# Mutational analysis of a minibinder against a bacterial cupin domain-containing protein

A glutamate, flanked by a glycine and a proline in a surface loop, marks the site studied here on a bacterial cupin domain-containing protein. Beside that loop lie strands and a helix bearing both hydrophobic and acidic side chains. The binder was a helical miniprotein of 73 residues. All structures and binding outcomes below were computed, and no affinity measurement supports them.

Target sequence: MAQSSFNPDRHKWREVLGEPGLSYKVRHDYTILGYDLAAGTLDMVVRWRGDGGHCPIHRHTSTTTVLVLEGEQHLWDLHPDGTRDEPRVRRAGDYALTVGEALPHLERGGPEGGLAFFGNHSSDGLLYELLDEDLKVITTVTMELLVADWEENAAASRKTTRTCRASRGPASARCRTTTS

Starting binder: DESDEEDERIADELVRELRKLMYFLAFFRPSRDQREEVQRRLEEIRDQADRLPDDAYDQIDALAERLSRRLAR

Here is the predicted structure of the unmutated complex.
């Protein structure tokens, strides 16, 4: 057993690079698998490339399930005094549930990267707070924002056959599945 | 009451727009033209917020100030 049957080539990815000048490297990709904004549900996959790239510093405010599909997920909790905990490492097959009130954290893949499924659930549509290096809130990321960003920018920047007609009407953008 | 509901609806929309603009600036290294467009939308948001009750105005002004500072970087 061991390897995920998830096929990255069947998905549209949004690359996240972060601002220039950070003291740490930001680079990862995400793809949305499916969502229902009215029900407060959004499923996605995050991909790390093994290049030392992190997700930007953030703190989850929603209920989040994680299942590591391939490689490793490395996490460091961050404290207001500038210290951080020893890393937690999750490997392929590992499951975790976070029920809100998480500490801010750094997050990246292992040396060979990683793929992780994230199941997000939120009654108010809020997902996480994006933080700067002083752990102050830059902005709040919502399900609606994340879906809109992915739909708009994956279609604009990829050579795959186009995304669905996501902008054709309000109802068609509320819920869809993006897996093949 | 319908005026209060309309004001609340407008305030919610402005908050959503400000969060989206901040997310865009933080992750995607906008061009000069894109930054100018964000600046124009910020000015429009401030004009709309000026017509709202003090509580809604204060909330939106705090977010708009954060966006303004980030645009200046």
């Amino acid at each position: 057993m061991a390897q995920s049957s998830f096929n990255p080539d069947r998905h549209k990815w949004r690359e996240v690079l972060g601002e220039p000048g950070l003291s740490y490297k930001v680079r990862h990709d995400y793809t949305i698998l499916g969502y229902d904004l009215a029900a407060g549900t959004l499923d996605m996959v995050v991909r790390w490339r093994g290049d030392g790239g992190h997700c930007p510093i953030h703190r989850h405010t929603s209920t989040t399930t994680v299942l590591v599909l391939e490689g490793e997920q490395h996490l460091w909790d961050l404290h207001p005094d500038g210290t951080r905990d020893e890393p937690r490492v999750r490997r392929a097959g590992d499951y975790a549930l976070t029920v809100g009130e998480a500490l801010p954290h750094l997050e990246r893949g292992g040396p060979e990267g990683g793929l992780a499924f994230f199941g997000n659930h939120s009654s108010d549509g809020l997902l996480y707070e994006l933080l700067d290096e002083d752990l102050k809130v830059i902005t709040t990321v919502t399900m609606e924002l994340l879906v809109a960003d992915w739909e708009e920018n994956a279609a604009a920047s990829r050579k795959t056959t186009r995304t669905c007609r996501a902008s054709r009407g309000p109802a068609s953008a509320r819920c869809r599945t993006t897996t093949s | 009451d319908e005026s209060d509901e309309e004001d609340e609806r407008i305030a919610d929309e402005l908050v959503r727009e400000l969060r989206k603009l901040m997310y865009f600036l933080a992750f995607f290294r906008p061009s000069r033209d894109q930054r100018e467009e964000v600046q124009r939308r910020l000015e429009e948001i401030r004009d709309q917020a000026d017509r709202l009750p003090d509580d809604a105005y204060d909330q939106i002004d705090a977010l708009a100030e954060r966006l303004s500072r980030r645009l200046a970087r």

In the starting model, the binder's first helix placed M22 against target I138 and T139, Y23 against target V141, L145, L146 and D149, and F27 against target V16, P56 and L130. In the following loop, binder F28 met target R14 and D149, while R29 reached target G18 and P20. Binder R70 and R73 formed salt bridges with the loop glutamate, E19. Each mutant was made from the best design so far, the incumbent, and compared with it.

## Y23M and F27V

With Y23M and F27V on the binder, predicted binding fell below that of the starting design. The mutant could not be placed reliably on the target. Both mutations removed rings from hydrophobic surfaces, so poorer filling was a plausible cause, although their effects could not be separated.

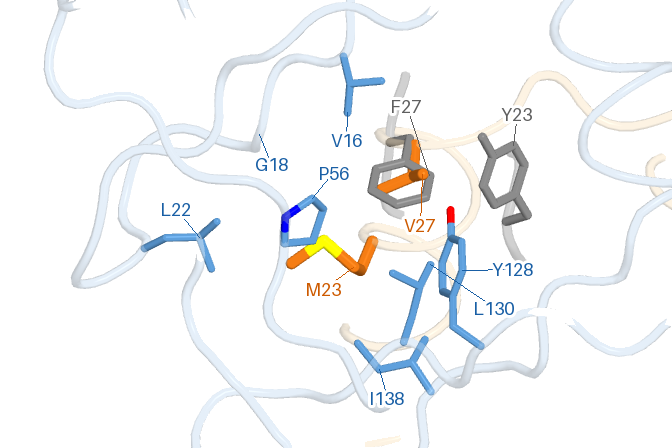
F27V and Y23M near target V16, P56 and L130, with old side chains in gray, new ones in orange and target residues in blue. The close-ups each come from a single predicted structure, whose polar contacts are dashed; the text goes by what most predictions agree on, which may be fewer bonds.

## R19K, K20I, F28Y and R29V

There was reason to expect that R19K, K20I, F28Y and R29V together weakened binding. No dependable complex emerged. Binder R19 and K20 had only grazed the target, whereas F28 and R29 had made firmer contacts, including a hydrogen bond from R29 to the backbone of target G18. No single mutation could be blamed.

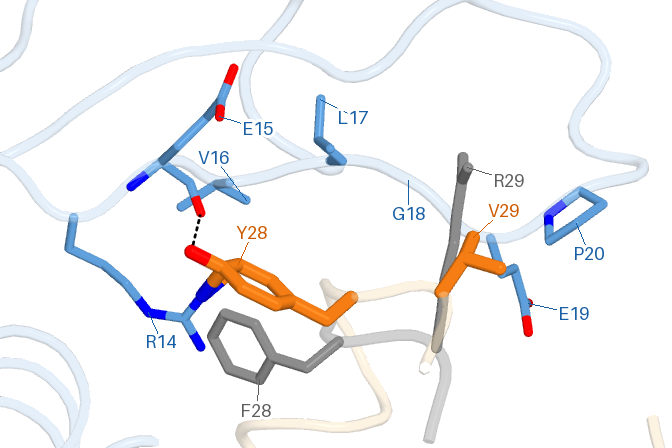
F28Y and R29V beside target R14 through P20.

## R19Y, K20R, L25K and F27G

According to the prediction, R19Y, K20R, L25K and F27G made the binder worse at holding the target. Its placement was again uncertain. The first three positions had been peripheral, which cast suspicion on F27G: glycine leaves nothing to cover target V16, P56 and L130, and tends to loosen a helix.

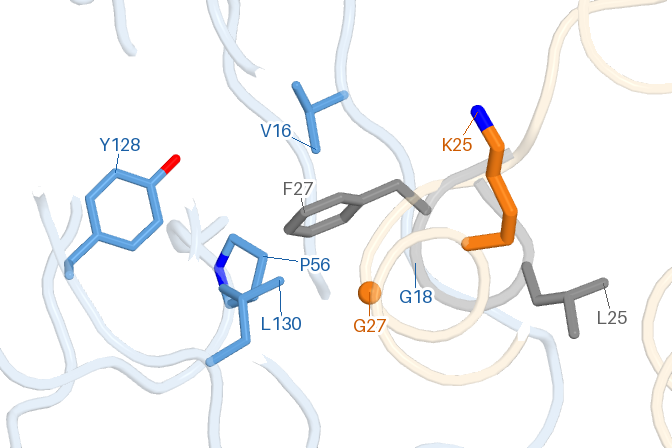
F27G and L25K with target V16, P56 and L130.

## Y23E and R29H

Y23E and R29H lowered predicted binding. Without a trustworthy model of the complex, the explanation rested on the old contacts. Y23E put a carboxylate where a ring had lain among target V141, L145 and L146, close to acidic D149, probably an unfavorable setting. The share of R29H was unknown, and the starting design remained the incumbent.

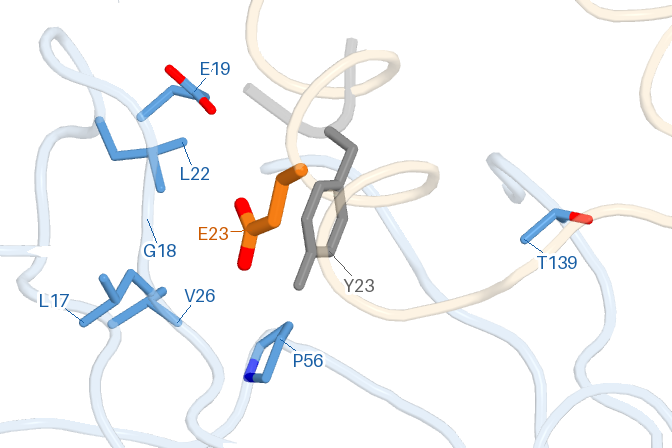
Y23E with target E19, P56 and T139 among the residues drawn.

## R19Q and F27H

R19Q and F27H were expected to strengthen binding, and this mutant became the incumbent. Binder H27 kept contact with target V16 and L130, left P56 and hydrogen-bonded to Y128, while its backbone bonded to those of target L17 and G18. Histidine offers a flat ring with polar atoms, which seemed to suit the border between hydrophobic side chains and exposed backbone. Binder Q19 stayed peripheral and K20 settled against target L145, so a contribution from R19Q could not be excluded.

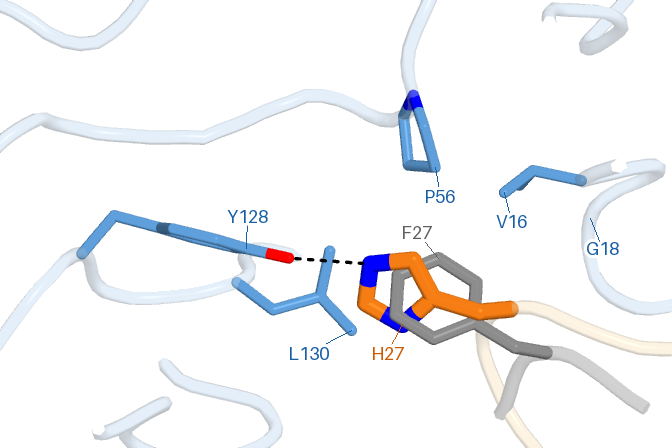
F27H among target V16, G18, Y128 and L130.

## A26I, R66A, R70F and R73L

The prediction was that A26I, R66A, R70F and R73L made the binder much worse at holding the target. No reliable arrangement was found. The mutant lacked both arginines that had paired with target E19, as well as R66, which had hydrogen-bonded to the backbone of target V137 and I138. It also added bulk at binder position 26, whose backbone bonded to target E19. Lost polar contacts, crowding or both may have been responsible.

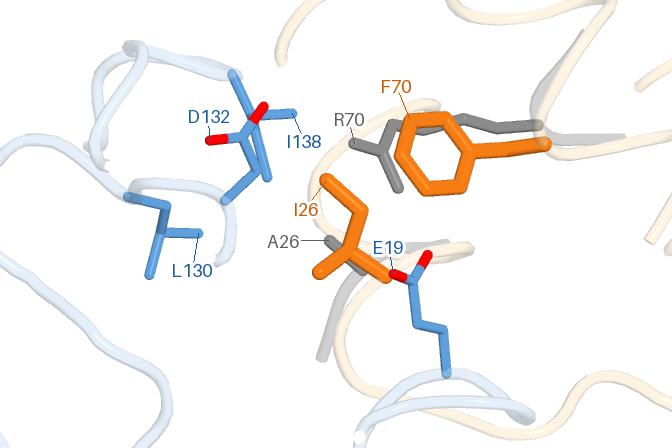
A26I and R70F near target E19, L130 and I138.

## F24M, F28M, R70K and R73M

With F24M, F28M, R70K and R73M, computed binding went down. Binder F28 had spread across target R14, E15, V16 and D149, but methionine reached only N153. Binder K70 preserved the salt bridge to target E19 while leaving I138, and neither M24 nor M73 made a lasting contact. The loss of the broad ring at position 28 offered one explanation among several.

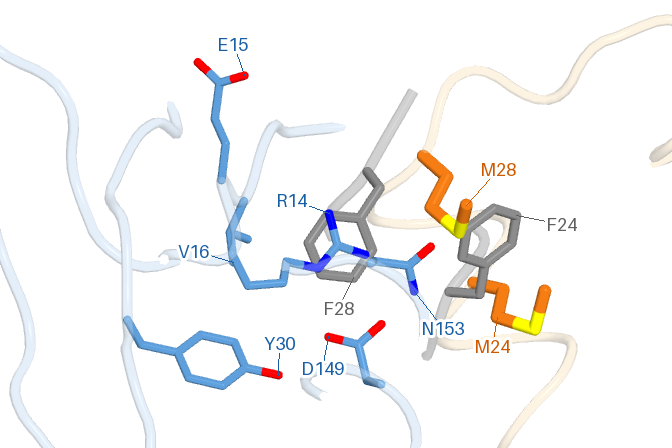
F28M and F24M near target R14, V16, D149 and N153.

## F24T, L25G, F28L and R66Q

F24T, L25G, F28L and R66Q gave reason to expect weaker binding. Binder L28 retained only target R14 from the phenylalanine's contacts, and Q66 failed to replace the arginine's bonds to the target backbone. Binder H27 regained target P56 but lost its bond to Y128. Positions 24 and 25 had scarcely engaged the target, though glycine may have destabilized the helix. The R19Q/F27H design remained the incumbent.

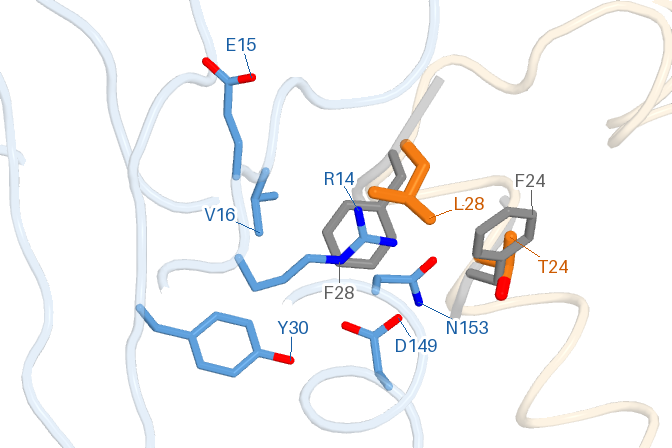
F28L and F24T near target R14, E15, V16 and D149.

## Y23F and A26V

According to the prediction, Y23F and A26V made the binder far better at holding the target, and both were carried forward. Binder F23 kept the tyrosine's contacts with target V141, L145, L146 and D149, giving up the hydrogen bond to target Y30. Binder V26 kept its backbone bond to target E19 and now also rested against that residue. Shedding a partly buried hydroxyl and filling a small gap may both have helped. The gain came despite the loss of the bond from binder H27 to target Y128 and the salt bridge from binder R73 to target E19.

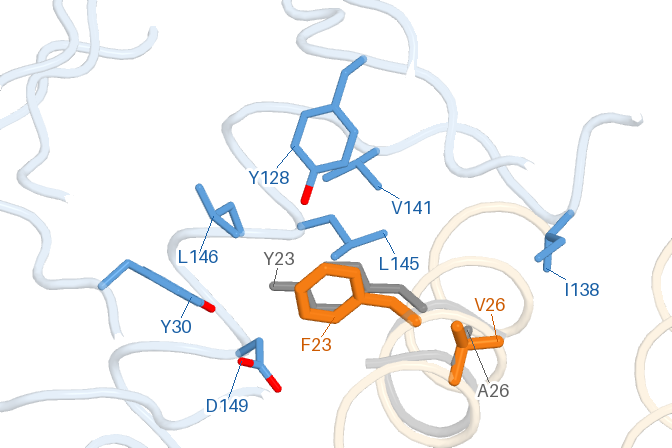
Y23F and A26V with target V141, L145, L146 and D149.

## K20N and F24Y

K20N and F24Y sent predicted binding sharply down. Binder K20 had lain along target L145 and A148 and formed a salt bridge with E152, whereas asparagine kept only L145. Binder Y24 remained marginal, like its predecessor. Since binder F28 and R73 gained contacts meanwhile, the interface changes did not readily account for so large a decline.

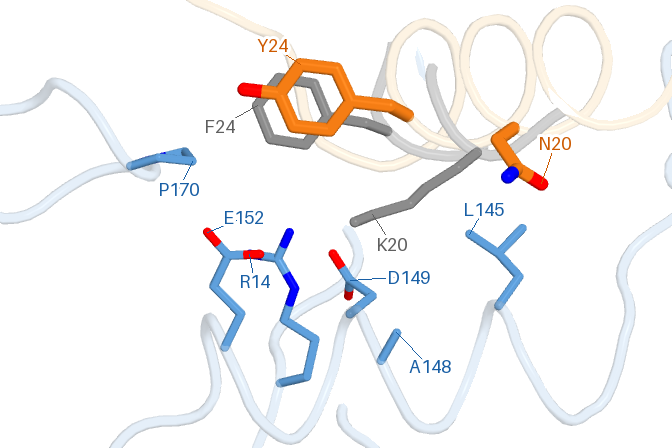
K20N and F24Y near target R14, L145, A148 and E152.

## K20R and R70L

K20R and R70L were expected to make binding neither stronger nor weaker, and the incumbent was retained. Binder R20 merely brushed target L145, with no salt bridge to E152, and L70 only skimmed target E19 and I138. However, binder R73 resumed its pairing with target E19, and V26 shifted toward target P56 and I138. Neither lost salt bridge appeared indispensable, perhaps because these contacts compensated.

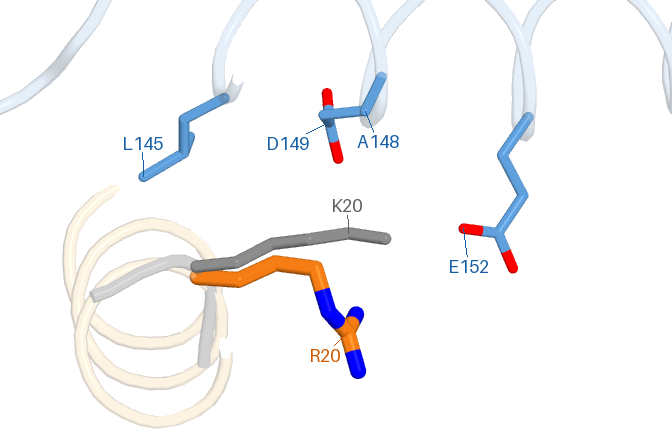
K20R beside target L145, A148, D149 and E152.

## F23M and R29Y

In the prediction, F23M and R29Y left the binder much worse at holding the target. Binder M23 still touched target V141, L145 and D149 but no longer reached L146. Binder Y29 lay against target P20 and made a backbone hydrogen bond with G18, while R66 lost its bond to target V137. A flexible methionine may have filled the hydrophobic patch less well than the ring, but neither mutation was tested alone.

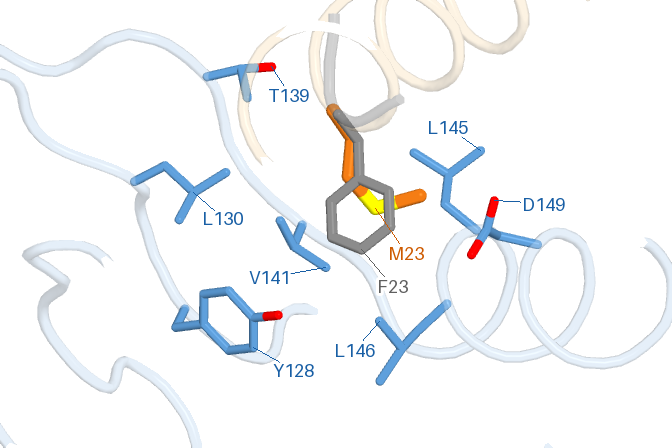
F23M among target V141, L145, L146 and D149.

## K20R, M22Q, F23I and R70L

With K20R, M22Q, F23I and R70L, predicted binding dropped steeply. Binder Q22 lost target I138 and barely reached T139, while I23 kept target V141 and L145 but lost L146 and D149. Binder R20 paired with target E152, and L70 disengaged. Because K20R and R70L together had been neutral, the loss probably arose from M22Q, F23I or both, which thinned adjoining hydrophobic contacts.

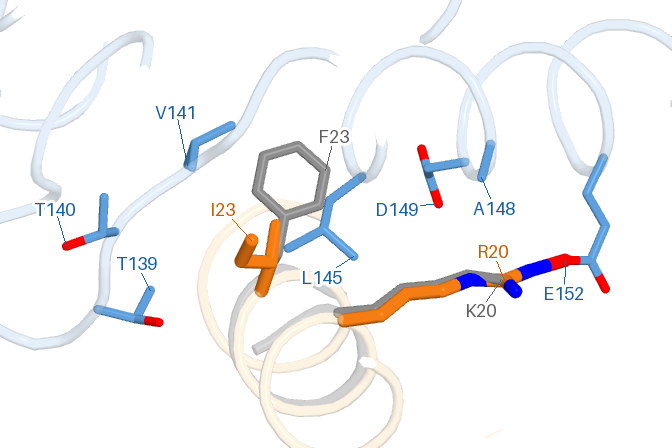
F23I and K20R near target V141, L145, D149 and E152.

## F23L and F28Y

There was reason to expect little change in binding from F23L and F28Y, and the incumbent stayed. Binder L23 contacted only target L145. By contrast, Y28 extended over target R14, E15, V16 and D149 and hydrogen-bonded to Y30 and D149, where the incumbent's phenylalanine had met just R14. A gain at position 28 may therefore have offset a loss at 23.

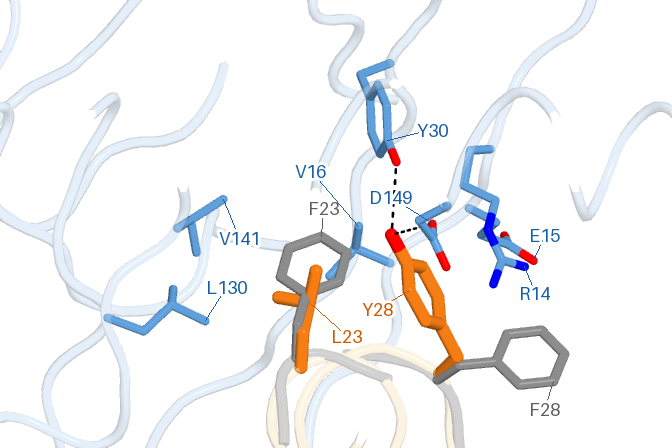
F28Y and F23L with target R14, V16, Y30, V141 and D149.

## Q19W and R66Y

According to the prediction, Q19W and R66Y made the binder far worse at holding the target. The complex could not be modelled with confidence. Binder Q19 had lightly touched target T139, T140 and L145, and R66 had bonded to the backbone of target V137 and I138. Large rings may not have fitted at these margins, although no clash was demonstrated.

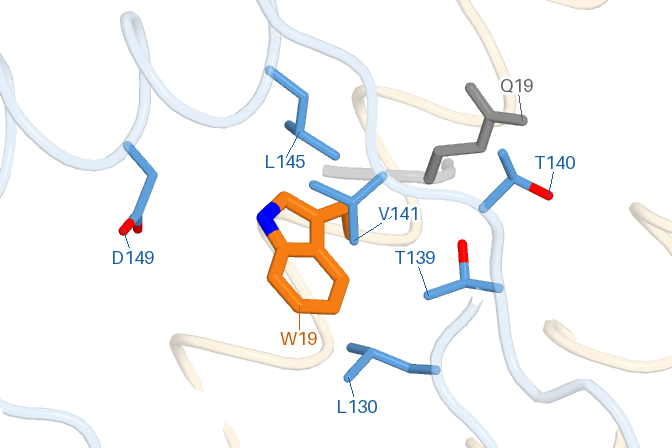
Q19W near target T139, T140 and L145.

## H27K, F28K, R29Y and R70K

H27K, F28K, R29Y and R70K greatly reduced predicted binding. No credible binding geometry remained. Lysines replaced the binder rings that had lain against target V16 and L130 and against target R14, in the latter case bringing like charges together. These were plausible causes, but the four mutations could not be disentangled.

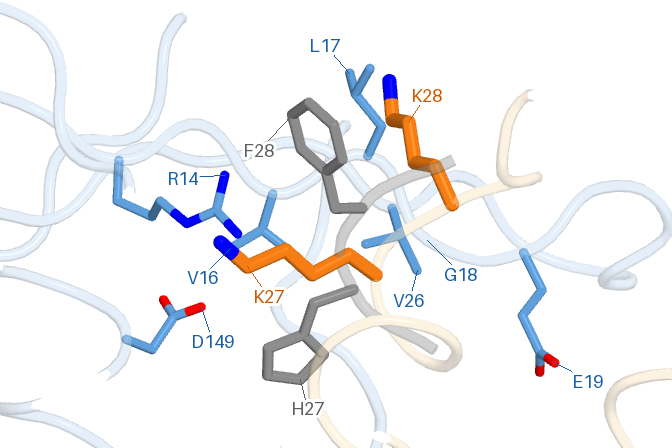
H27K and F28K, with the mutant laid onto the earlier design's pose, near target R14, V16, L17 and G18.

## H27N, R29E, R66K and R70H

H27N, R29E, R66K and R70H were expected to leave binding about level, so the Y23F/A26V design remained the incumbent. Binder N27 kept target V16 and the backbone bond to L17, but lost L130 and the bond to G18. Binder E29 retained only target L17. Binder K66 bonded to the backbone of target V137 and leaned on I138, H70 hydrogen-bonded to target E19, and R73 recovered its salt bridge. Several polar substitutions thus seemed tolerable where part of each original role survived.

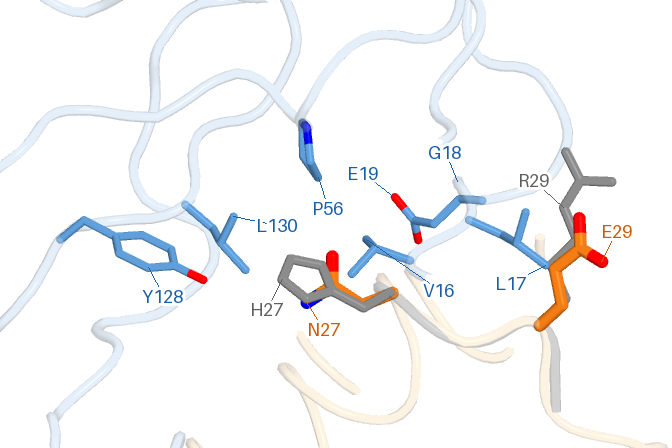
H27N and R29E beside target V16, L17, G18 and E19.

## K20G, F24D, R29Y and R66I

According to the prediction, K20G, F24D, R29Y and R66I made the binder better at holding the target, and all four were kept. Binder Y29 lay along target L17, G18, E19 and P20, with a backbone hydrogen bond to G18. Binder I66 traded the arginine's hydrogen bonds for hydrophobic contact with target I138, and V26 and H27 both reached target P56. These gains apparently outweighed the loss of binder K20's salt bridge and the placement of D24 near the like charge of target D149. R29Y had also appeared in much poorer mutants, so any benefit may have required the intact rings at positions 23, 27 and 28.

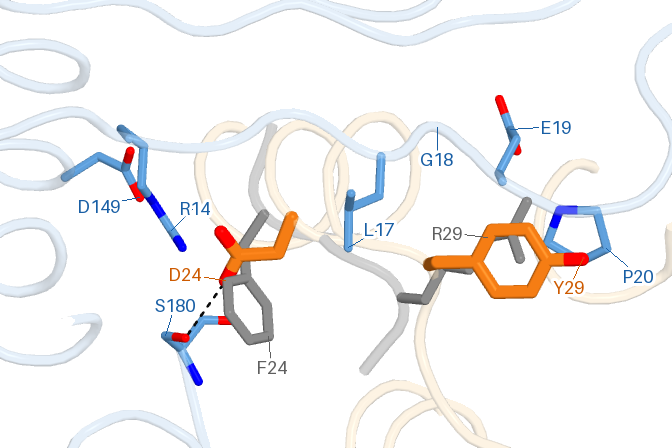
R29Y and F24D with target L17, G18, E19, P20 and D149.

## The resulting design

The best design carried R19Q, K20G, Y23F, F24D, A26V, F27H, R29Y and R66I. Its interface was modelled with confidence, and its predicted binding was far better than that of the starting design.

Final binder: DESDEEDERIADELVRELQGLMFDLVHFYPSRDQREEVQRRLEEIRDQADRLPDDAYDQIDALAEILSRRLAR

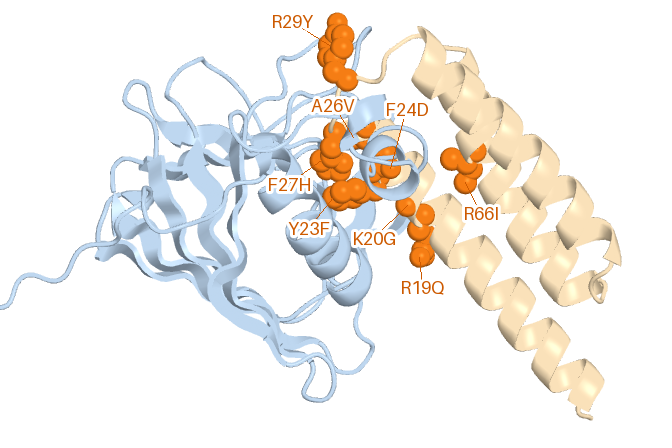
The whole final complex, with the target in pale blue, the binder in pale orange and side chains that differ from the start as orange spheres.

## What the target wanted from a binder

The predictions favored a hydrophobic center on the binder's first helix: methionine at 22 against target I138 and T139, phenylalanine at 23 against target V141, L145 and L146, and valine at 26 near target P56 and L130. At 27 they favored histidine, covering target V16 and L130 while its backbone bonded to the target loop, though asparagine was tolerated. An aromatic ring suited position 28, beside target R14 and D149, and tyrosine at 29 could cover target L17 through P20. From the binder's far end, the best model had isoleucine at 66 on target I138 and arginines at 70 and 73 paired with target E19, although neither salt bridge was individually essential.

The predictions disfavored mutants with methionine, isoleucine or glutamate at 23, glutamine at 22, valine, glycine or lysine at 27, non-aromatic residues at 28, large rings at 19, or no polar partner for target E19 at either 70 or 73. Binder G20 and D24 were accepted without evidence that they helped. Because every mutant combined mutations, these preferences remained inferences from computed comparisons.